# Reading the interface between a nanobody and a thioredoxin domain

Our starting design is a nanobody that rests its CDR2 along a strand of the target, a thioredoxin domain-containing protein from Dikarya, and its CDR3 against the neighbouring loop. All structures and effects here are computed, not measured.

Target: MASASQDSNTRSQPAGGELASFKSIPAKETSPVPTVGDIAPSSPKLRLPDGKLTIIAFLRHCGCPFAEKTFRTLADVSEEHHDVHCIAVSHSSEEATDRWLPQVGGTWSTDVIVDEERDLYAKWGLGLSSTWHALSPSVLWSAYKLGTGEGIWNRTTESGSRWQMSGAFAVNRFGTVVWAHVARSADDIPDFQQALKALSGK

Starting nanobody: QVQLVESGGGLVRTGGSLRLSCAASGSSSGGYTFKWYRQAPGLQREWIATIWVMGIVTYASSVEGRFTGSRENEETVYLYLNNLEPEDTAVYYCEVIVGKTGESYWGQGTQVTVSS

The two are predicted to dock like this:
């Protein structure tokens, strides 16, 4: 078992998945996006309430610089706020997600759910975006600025779709949504300090 | 450096149950994520379950519903194997990933044998 078969070889990135990330994918029927005051959805992959203050980030695909920035920020929150259950949801495959996580700084105290079929995204009201949402000139400029300013560049996407919308939610101990952020564009990164403030209120 | 000890394997009849455990020891400032794998003779290693730092457990479709992972504490996890079939015969391995560094450590494995 400890021989070479389990090591770095599983971390290779096949180049072909990048083109597949641009392919049209079938829309899924979505539930309404939860808003502040709603009872959060609960499902087998993510049961709520779980007795904890919770922040859930639904990522763009693994490889996206905006997903990387979102994840790094969430992981920082998980280390600073041990009373908050930080959860990232990925729609990239299990293998692609596993290879991506070390590249983006490791999980720290963040739990990760792989939702390759996008059922959780749909349950939380996150459907598909337009080409403009993902690829407008302002979004591309934001990606460039993120790369030059913070060293966060586009990575090869092995699995996942560029058209899957992202968002983030904060849920209190009783299962009530207290903060919600549905991305208006791919570069619309959630501000988790707002989530923390909402969780600390009352 | 983290050292892992798996235990709980053994011989069991079809339909039986076992509890595997994985305990990490060593110095680490980050949380631990535990992954369970198995490798049957002549087959590739198969991922089974991930037990995340804060207690979420995710499963491979091949074992979902029959196997249950749980975290006892920061350093120890269990994998409950229920309704075992001969196809579940394998060496079961635990991997620990240190959340802060992403470093990965492996145990030596524990044999599970399911007889008909």

Numbering is sequential along each chain, not by an antibody scheme. Binder residues 52 to 56 gather around the target's Asp111, while binder Gly99 and Lys100 meet the Thr107–Trp108 loop. Binder Lys35 forms a salt bridge with target Asp98. Each mutant is built on, and compared with, the best design so far: the incumbent.

## 1. W52K and V53T

Problem: Is predicted binding preserved, improved or reduced following W52K and V53T?

Solution: Greatly reduced. In the incumbent, Trp52 lies against target Asp111 and Val112, and Val53 against Ser109. The mutant cannot be placed reliably. Losing nonpolar surface may matter, but either substitution could be responsible.

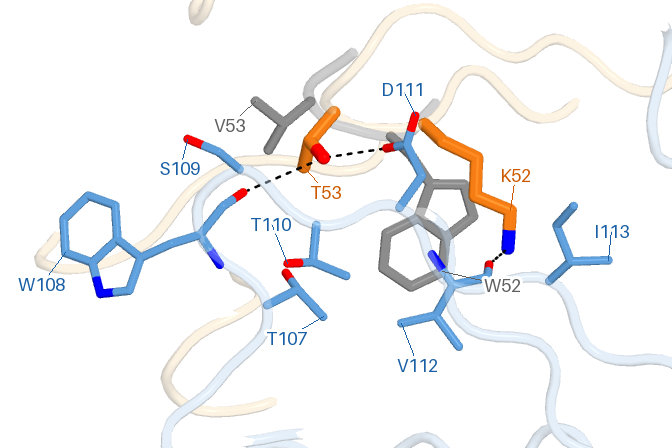
W52K and V53T near target Ser109, Asp111 and Val112, with old side chains gray, new ones orange and target residues blue. Here and below, any dashes link polar atoms that lie close in one sampled model; only those that persist from model to model count as bonds in the text.

## 2. M54I

Problem: Going by the prediction, should M54I be avoided?

Solution: Yes, binding drops sharply. Binder Met54 lies against target His85 and Asp111, but isoleucine yields no dependable pose. Branching close to the backbone may fit poorly here.

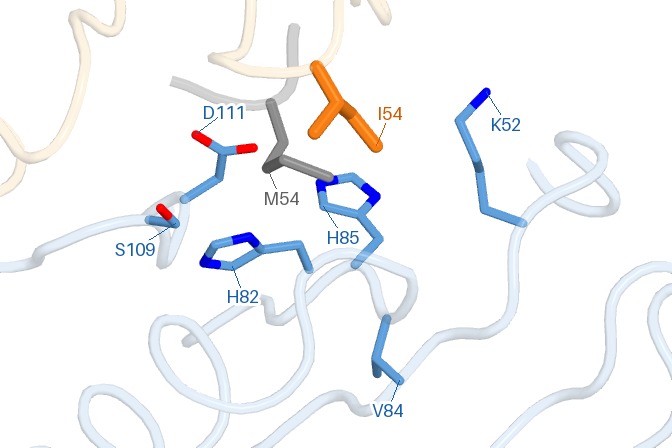
M54I beside target Lys52, His85 and Asp111.

## 3. W52Q and M54R

Problem: Do W52Q and M54R weaken the modelled interaction?

Solution: No, it tightens, and this mutant becomes the incumbent. Gln52 keeps tryptophan's contacts, including a hydrogen bond to the target's Val112 backbone. Arg54 adds bonds to the backbone of target His82 and Ser109. The pose shifts, shedding contacts at binder Trp47, Gly55 and Gly99. Arginine's reach may help, though neither substitution is tested alone.

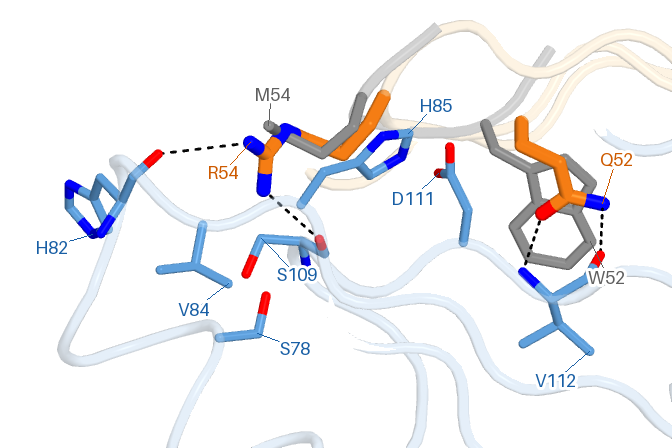
W52Q and M54R with target His82, His85, Ser109, Asp111 and Val112.

## 4. K35N

Problem: Plainly, does K35N help or harm predicted binding?

Solution: It harms it badly, leaving no trustworthy pose. In the incumbent, CDR1's Lys35 bridges both Glu94 and Asp98 on a target helix. Short, neutral asparagine presumably cannot replace that charge pairing.

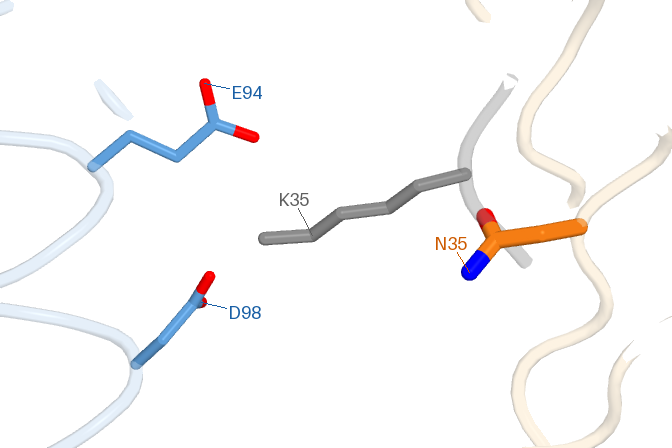
K35N facing target Glu94 and Asp98.

## 5. G102I

Problem: Does G102I push the computed affinity up or down?

Solution: Down. Binder Gly102 only grazes the target's Pro102. Isoleucine presses against that proline and Gly106, but binder Arg54 loses its bond to Ser109. The added bulk may disturb the wider fit.

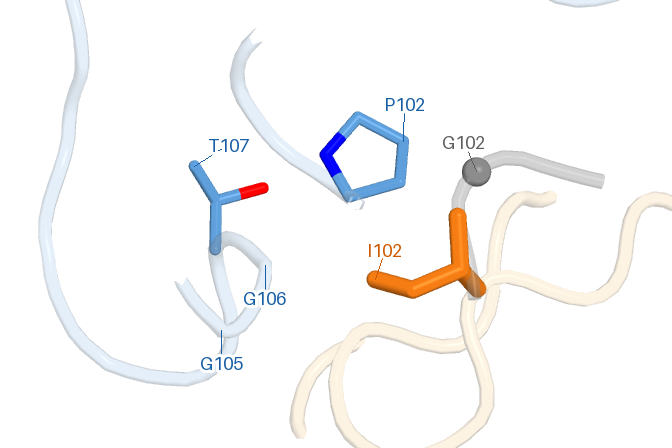
G102I near target Pro102 and Gly106.

## 6. T50D

Problem: Suppose we introduce T50D. What happens to predicted binding?

Solution: It decreases steeply, and the pose becomes uncertain. Binder Thr50 sits just within reach of target Glu94, so aspartate probably brings like charges together.

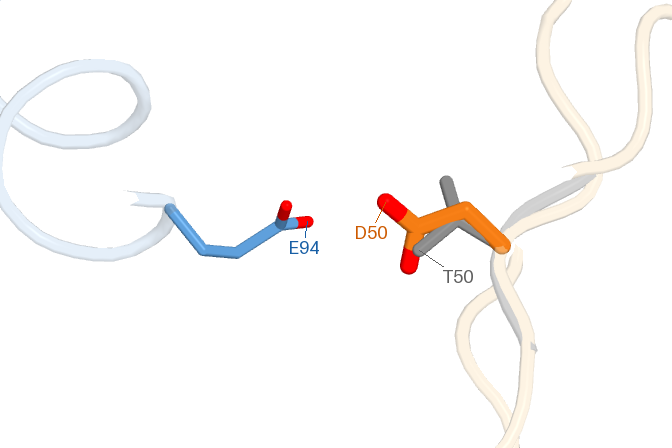
T50D near target Glu94, with the mutant laid onto the incumbent's pose.

## 7. G99L and K100Y

Problem: Do G99L and K100Y preserve, improve or reduce modelled binding?

Solution: They reduce it severely. Binder Gly99 pairs backbone to backbone with target Thr107, and Lys100 rests on Trp108. The mutant has no convincing placement. Leucine may crowd this close approach, although tyrosine could share the blame.

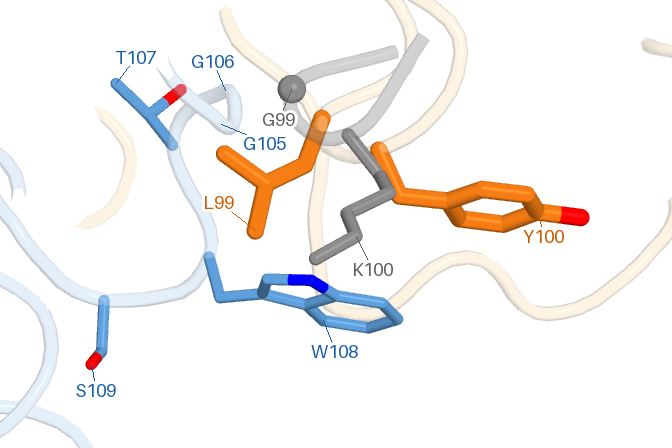
G99L and K100Y by target Thr107 and Trp108, overlaid on the incumbent's pose.

## 8. T101S

Problem: Do the predictions argue for avoiding T101S?

Solution: Not necessarily; it is about neutral, and the incumbent stays. Threonine and serine both merely brush target Pro102, so the missing methyl group seems to contribute little.

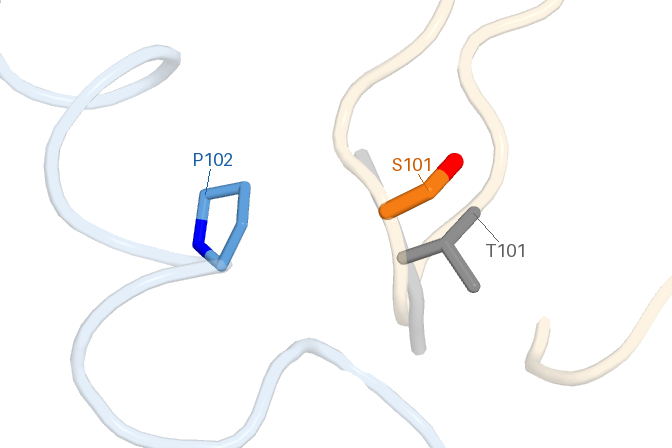
T101S beside target Pro102.

## 9. T101G

Problem: Is T101G expected to weaken the interaction?

Solution: No, it tightens, and we carry Gly101 forward. A glancing contact with target Pro102 gives way to a backbone hydrogen bond with Gly105. Binder Gly55 and Gly99 regain bonds to Asp111 and Trp108, and Val53 reaches Thr110, though Arg54 releases Ser109's backbone. Glycine probably lets CDR3 settle closer than threonine or serine allows.

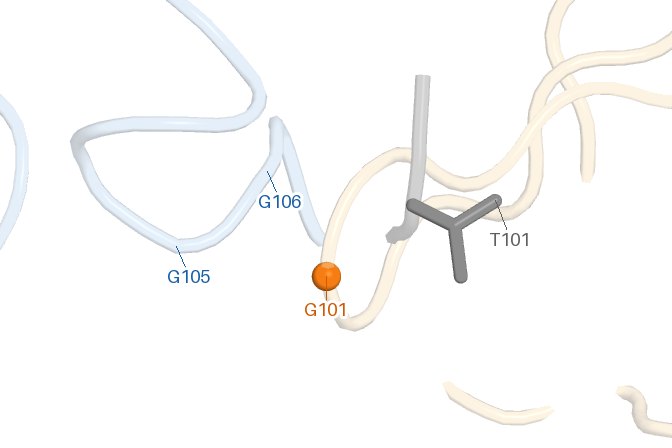
T101G alongside target Gly105 and Gly106.

## 10. G102P

Problem: Does G102P help or harm binding in the model?

Solution: It does serious harm, and no clear pose emerges. Binder Gly102 hardly meets target Pro102 and Gly106. Since isoleucine also fares poorly, this position may need glycine's smallness or flexibility.

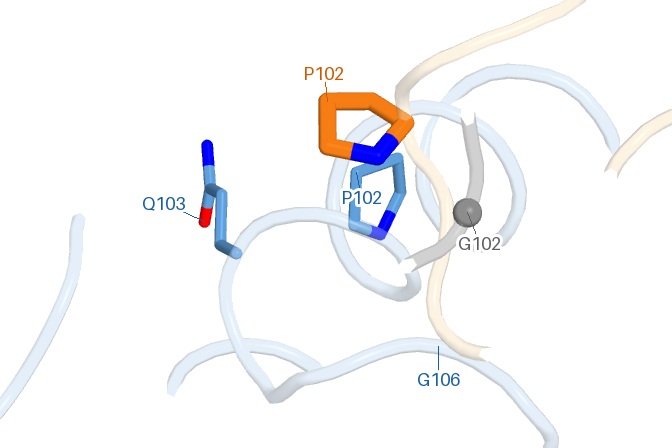
G102P near target Pro102, Gln103 and Gly106, overlaid on the incumbent's pose.

## 11. V53P

Problem: Which way does V53P move the predicted affinity?

Solution: Up, giving a new incumbent. Proline gives up valine's backbone hydrogen bond to target Asp111 but nestles against that residue, as well as Ser109 and Thr110. Binder Gly31 gains a backbone bond with Trp108. The ring may hold CDR2 in a suitable shape.

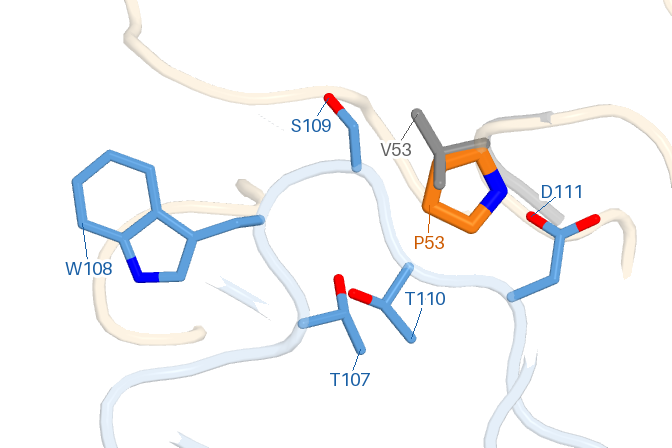
V53P against target Ser109, Thr110 and Asp111.

## 12. G99Q

Problem: If we introduce G99Q, what is binding expected to do?

Solution: It decreases sharply. Glutamine contacts target Thr107 and Trp108, and bonds to the latter's backbone, but Gly99's backbone pairing disappears. So do the bonds from binder Gly31 and Gly101. A side chain here apparently holds the loops apart.

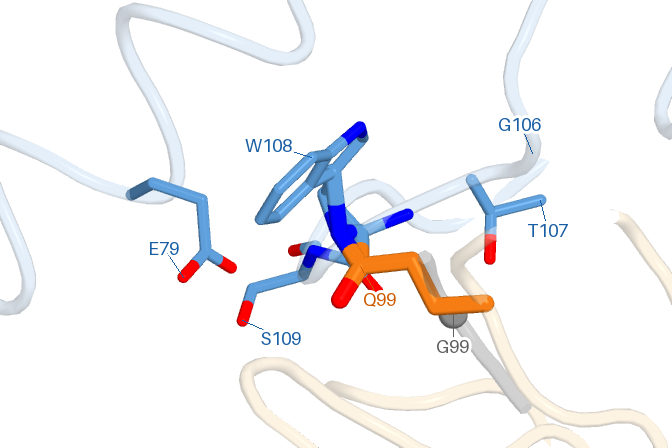
G99Q beside target Thr107 and Trp108.

## 13. R54S

Problem: After R54S, is computed binding preserved, improved or reduced?

Solution: Reduced. Serine hydrogen-bonds to target Asp111 but lacks arginine's bonds to the His82 and Val84 backbone. The pose shifts toward Glu94 and Asp98, while binder Pro53 and Gly55 lose contacts. Serine seems too short to anchor this end.

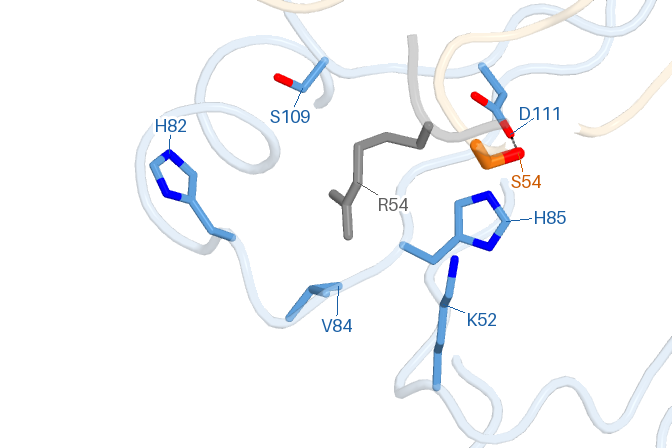
R54S among target His82, Val84, His85 and Asp111.

## 14. T33I and I56L

Problem: On predicted binding, should T33I with I56L be avoided?

Solution: Yes, binding drops heavily. Binder residue 33 still skims target Thr107, and Leu56 keeps all of isoleucine's partners, so the local contacts do not explain it. Elsewhere, binder Pro53, Gly99 and Gly101 lose contacts, which we cannot assign to either substitution.

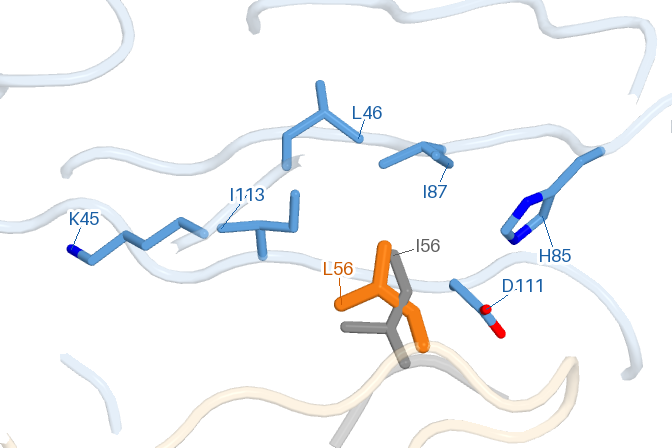
I56L against target His85, Ile87, Asp111 and Ile113.

## 15. Q52R and G101T

Problem: Do Q52R and G101T weaken the computed interaction?

Solution: Yes, greatly. Arg52 keeps glutamine's contacts and adds a salt bridge with target Glu94, but Thr101 forfeits the bond to Gly105. Binder Gly31 and Pro53 also lose contacts. Undoing the helpful glycine probably contributes, and arginine's own effect stays unknown.

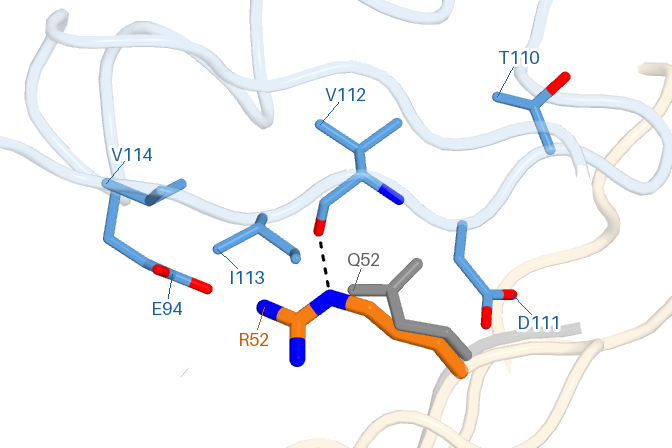
Q52R near target Glu94, Asp111 and Val112.

## 16. I56N

Problem: Is I56N predicted to help or harm?

Solution: To harm, and by a wide margin. Asparagine holds on to target Asp111 but leaves His85, Ile87 and Ile113, and binder Gly55 loses its bond to Asp111. This largely hydrophobic patch evidently prefers a nonpolar partner.

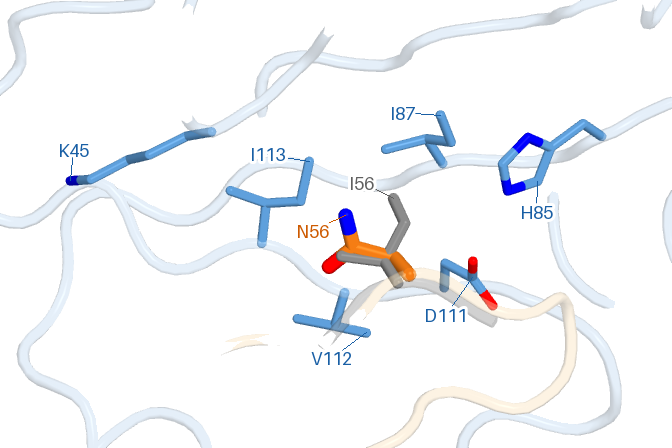
I56N facing target His85, Ile87 and Ile113.

## 17. K35N and R54E

Problem: Do K35N and R54E send the expected affinity up or down?

Solution: Far down, with the binder in a different pose. Asn35 meets target Gln103 instead of bridging to Asp98, and Glu54 finds no stable partner. Repulsion from target Asp111 is plausible, but K35N was already damaging alone.

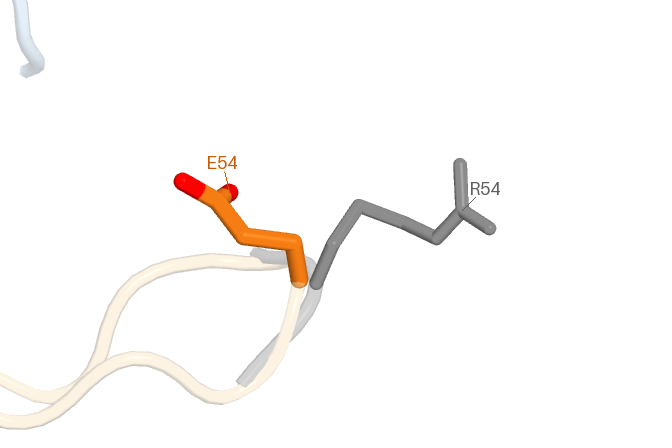
R54E with the incumbent laid onto the new pose, where no target residue is close enough to draw.

## What this target wants

The best design overall is the mutant from trial 11, carrying W52Q, V53P, M54R and T101G. It is predicted to bind far better than the start, with a confidently modelled interface.

Final nanobody: QVQLVESGGGLVRTGGSLRLSCAASGSSSGGYTFKWYRQAPGLQREWIATIQPRGIVTYASSVEGRFTGSRENEETVYLYLNNLEPEDTAVYYCEVIVGKGGESYWGQGTQVTVSS

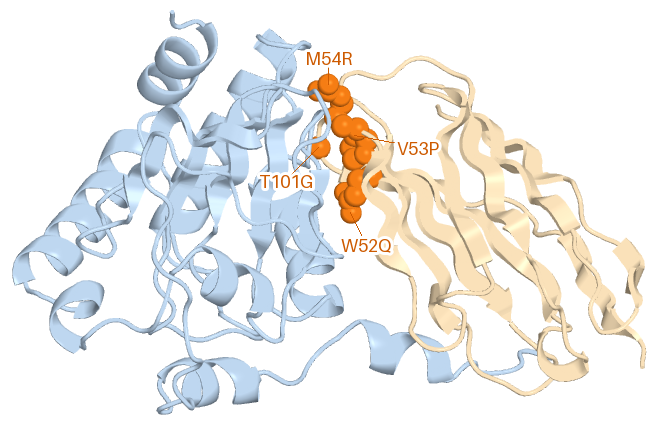
The final complex, with the target pale blue, the binder pale orange and the changed side chains as orange spheres.

The predictions favor a CDR2 fitted around the target's Asp111. Binder Gln52 bonds to the Val112 backbone, Pro53 rests on Ser109 through Asp111, and the backbones of residues 54 to 56 bond to Asp111 itself. Position 54 does best with a long hydrogen-bond donor, arginine, reaching the His82 and Val84 backbone. Position 56 wants a hydrophobic side chain, with isoleucine the supported choice, over His85, Ile87 and Ile113.

Along the target's Gly105–Trp108 loop, they favor close backbone contact: glycine at binder positions 99, 101 and 102, with Gly31 and Lys100 meeting Trp108. The acidic helix calls for a positive charge at binder position 35.

They argue against bulk or rigidity at the CDR3 glycines, aspartate at 50, isoleucine or serine at 54, and asparagine at 35 or 56. An added contact is no sure gain in predicted binding when it comes at the cost of the backbone pairing around it.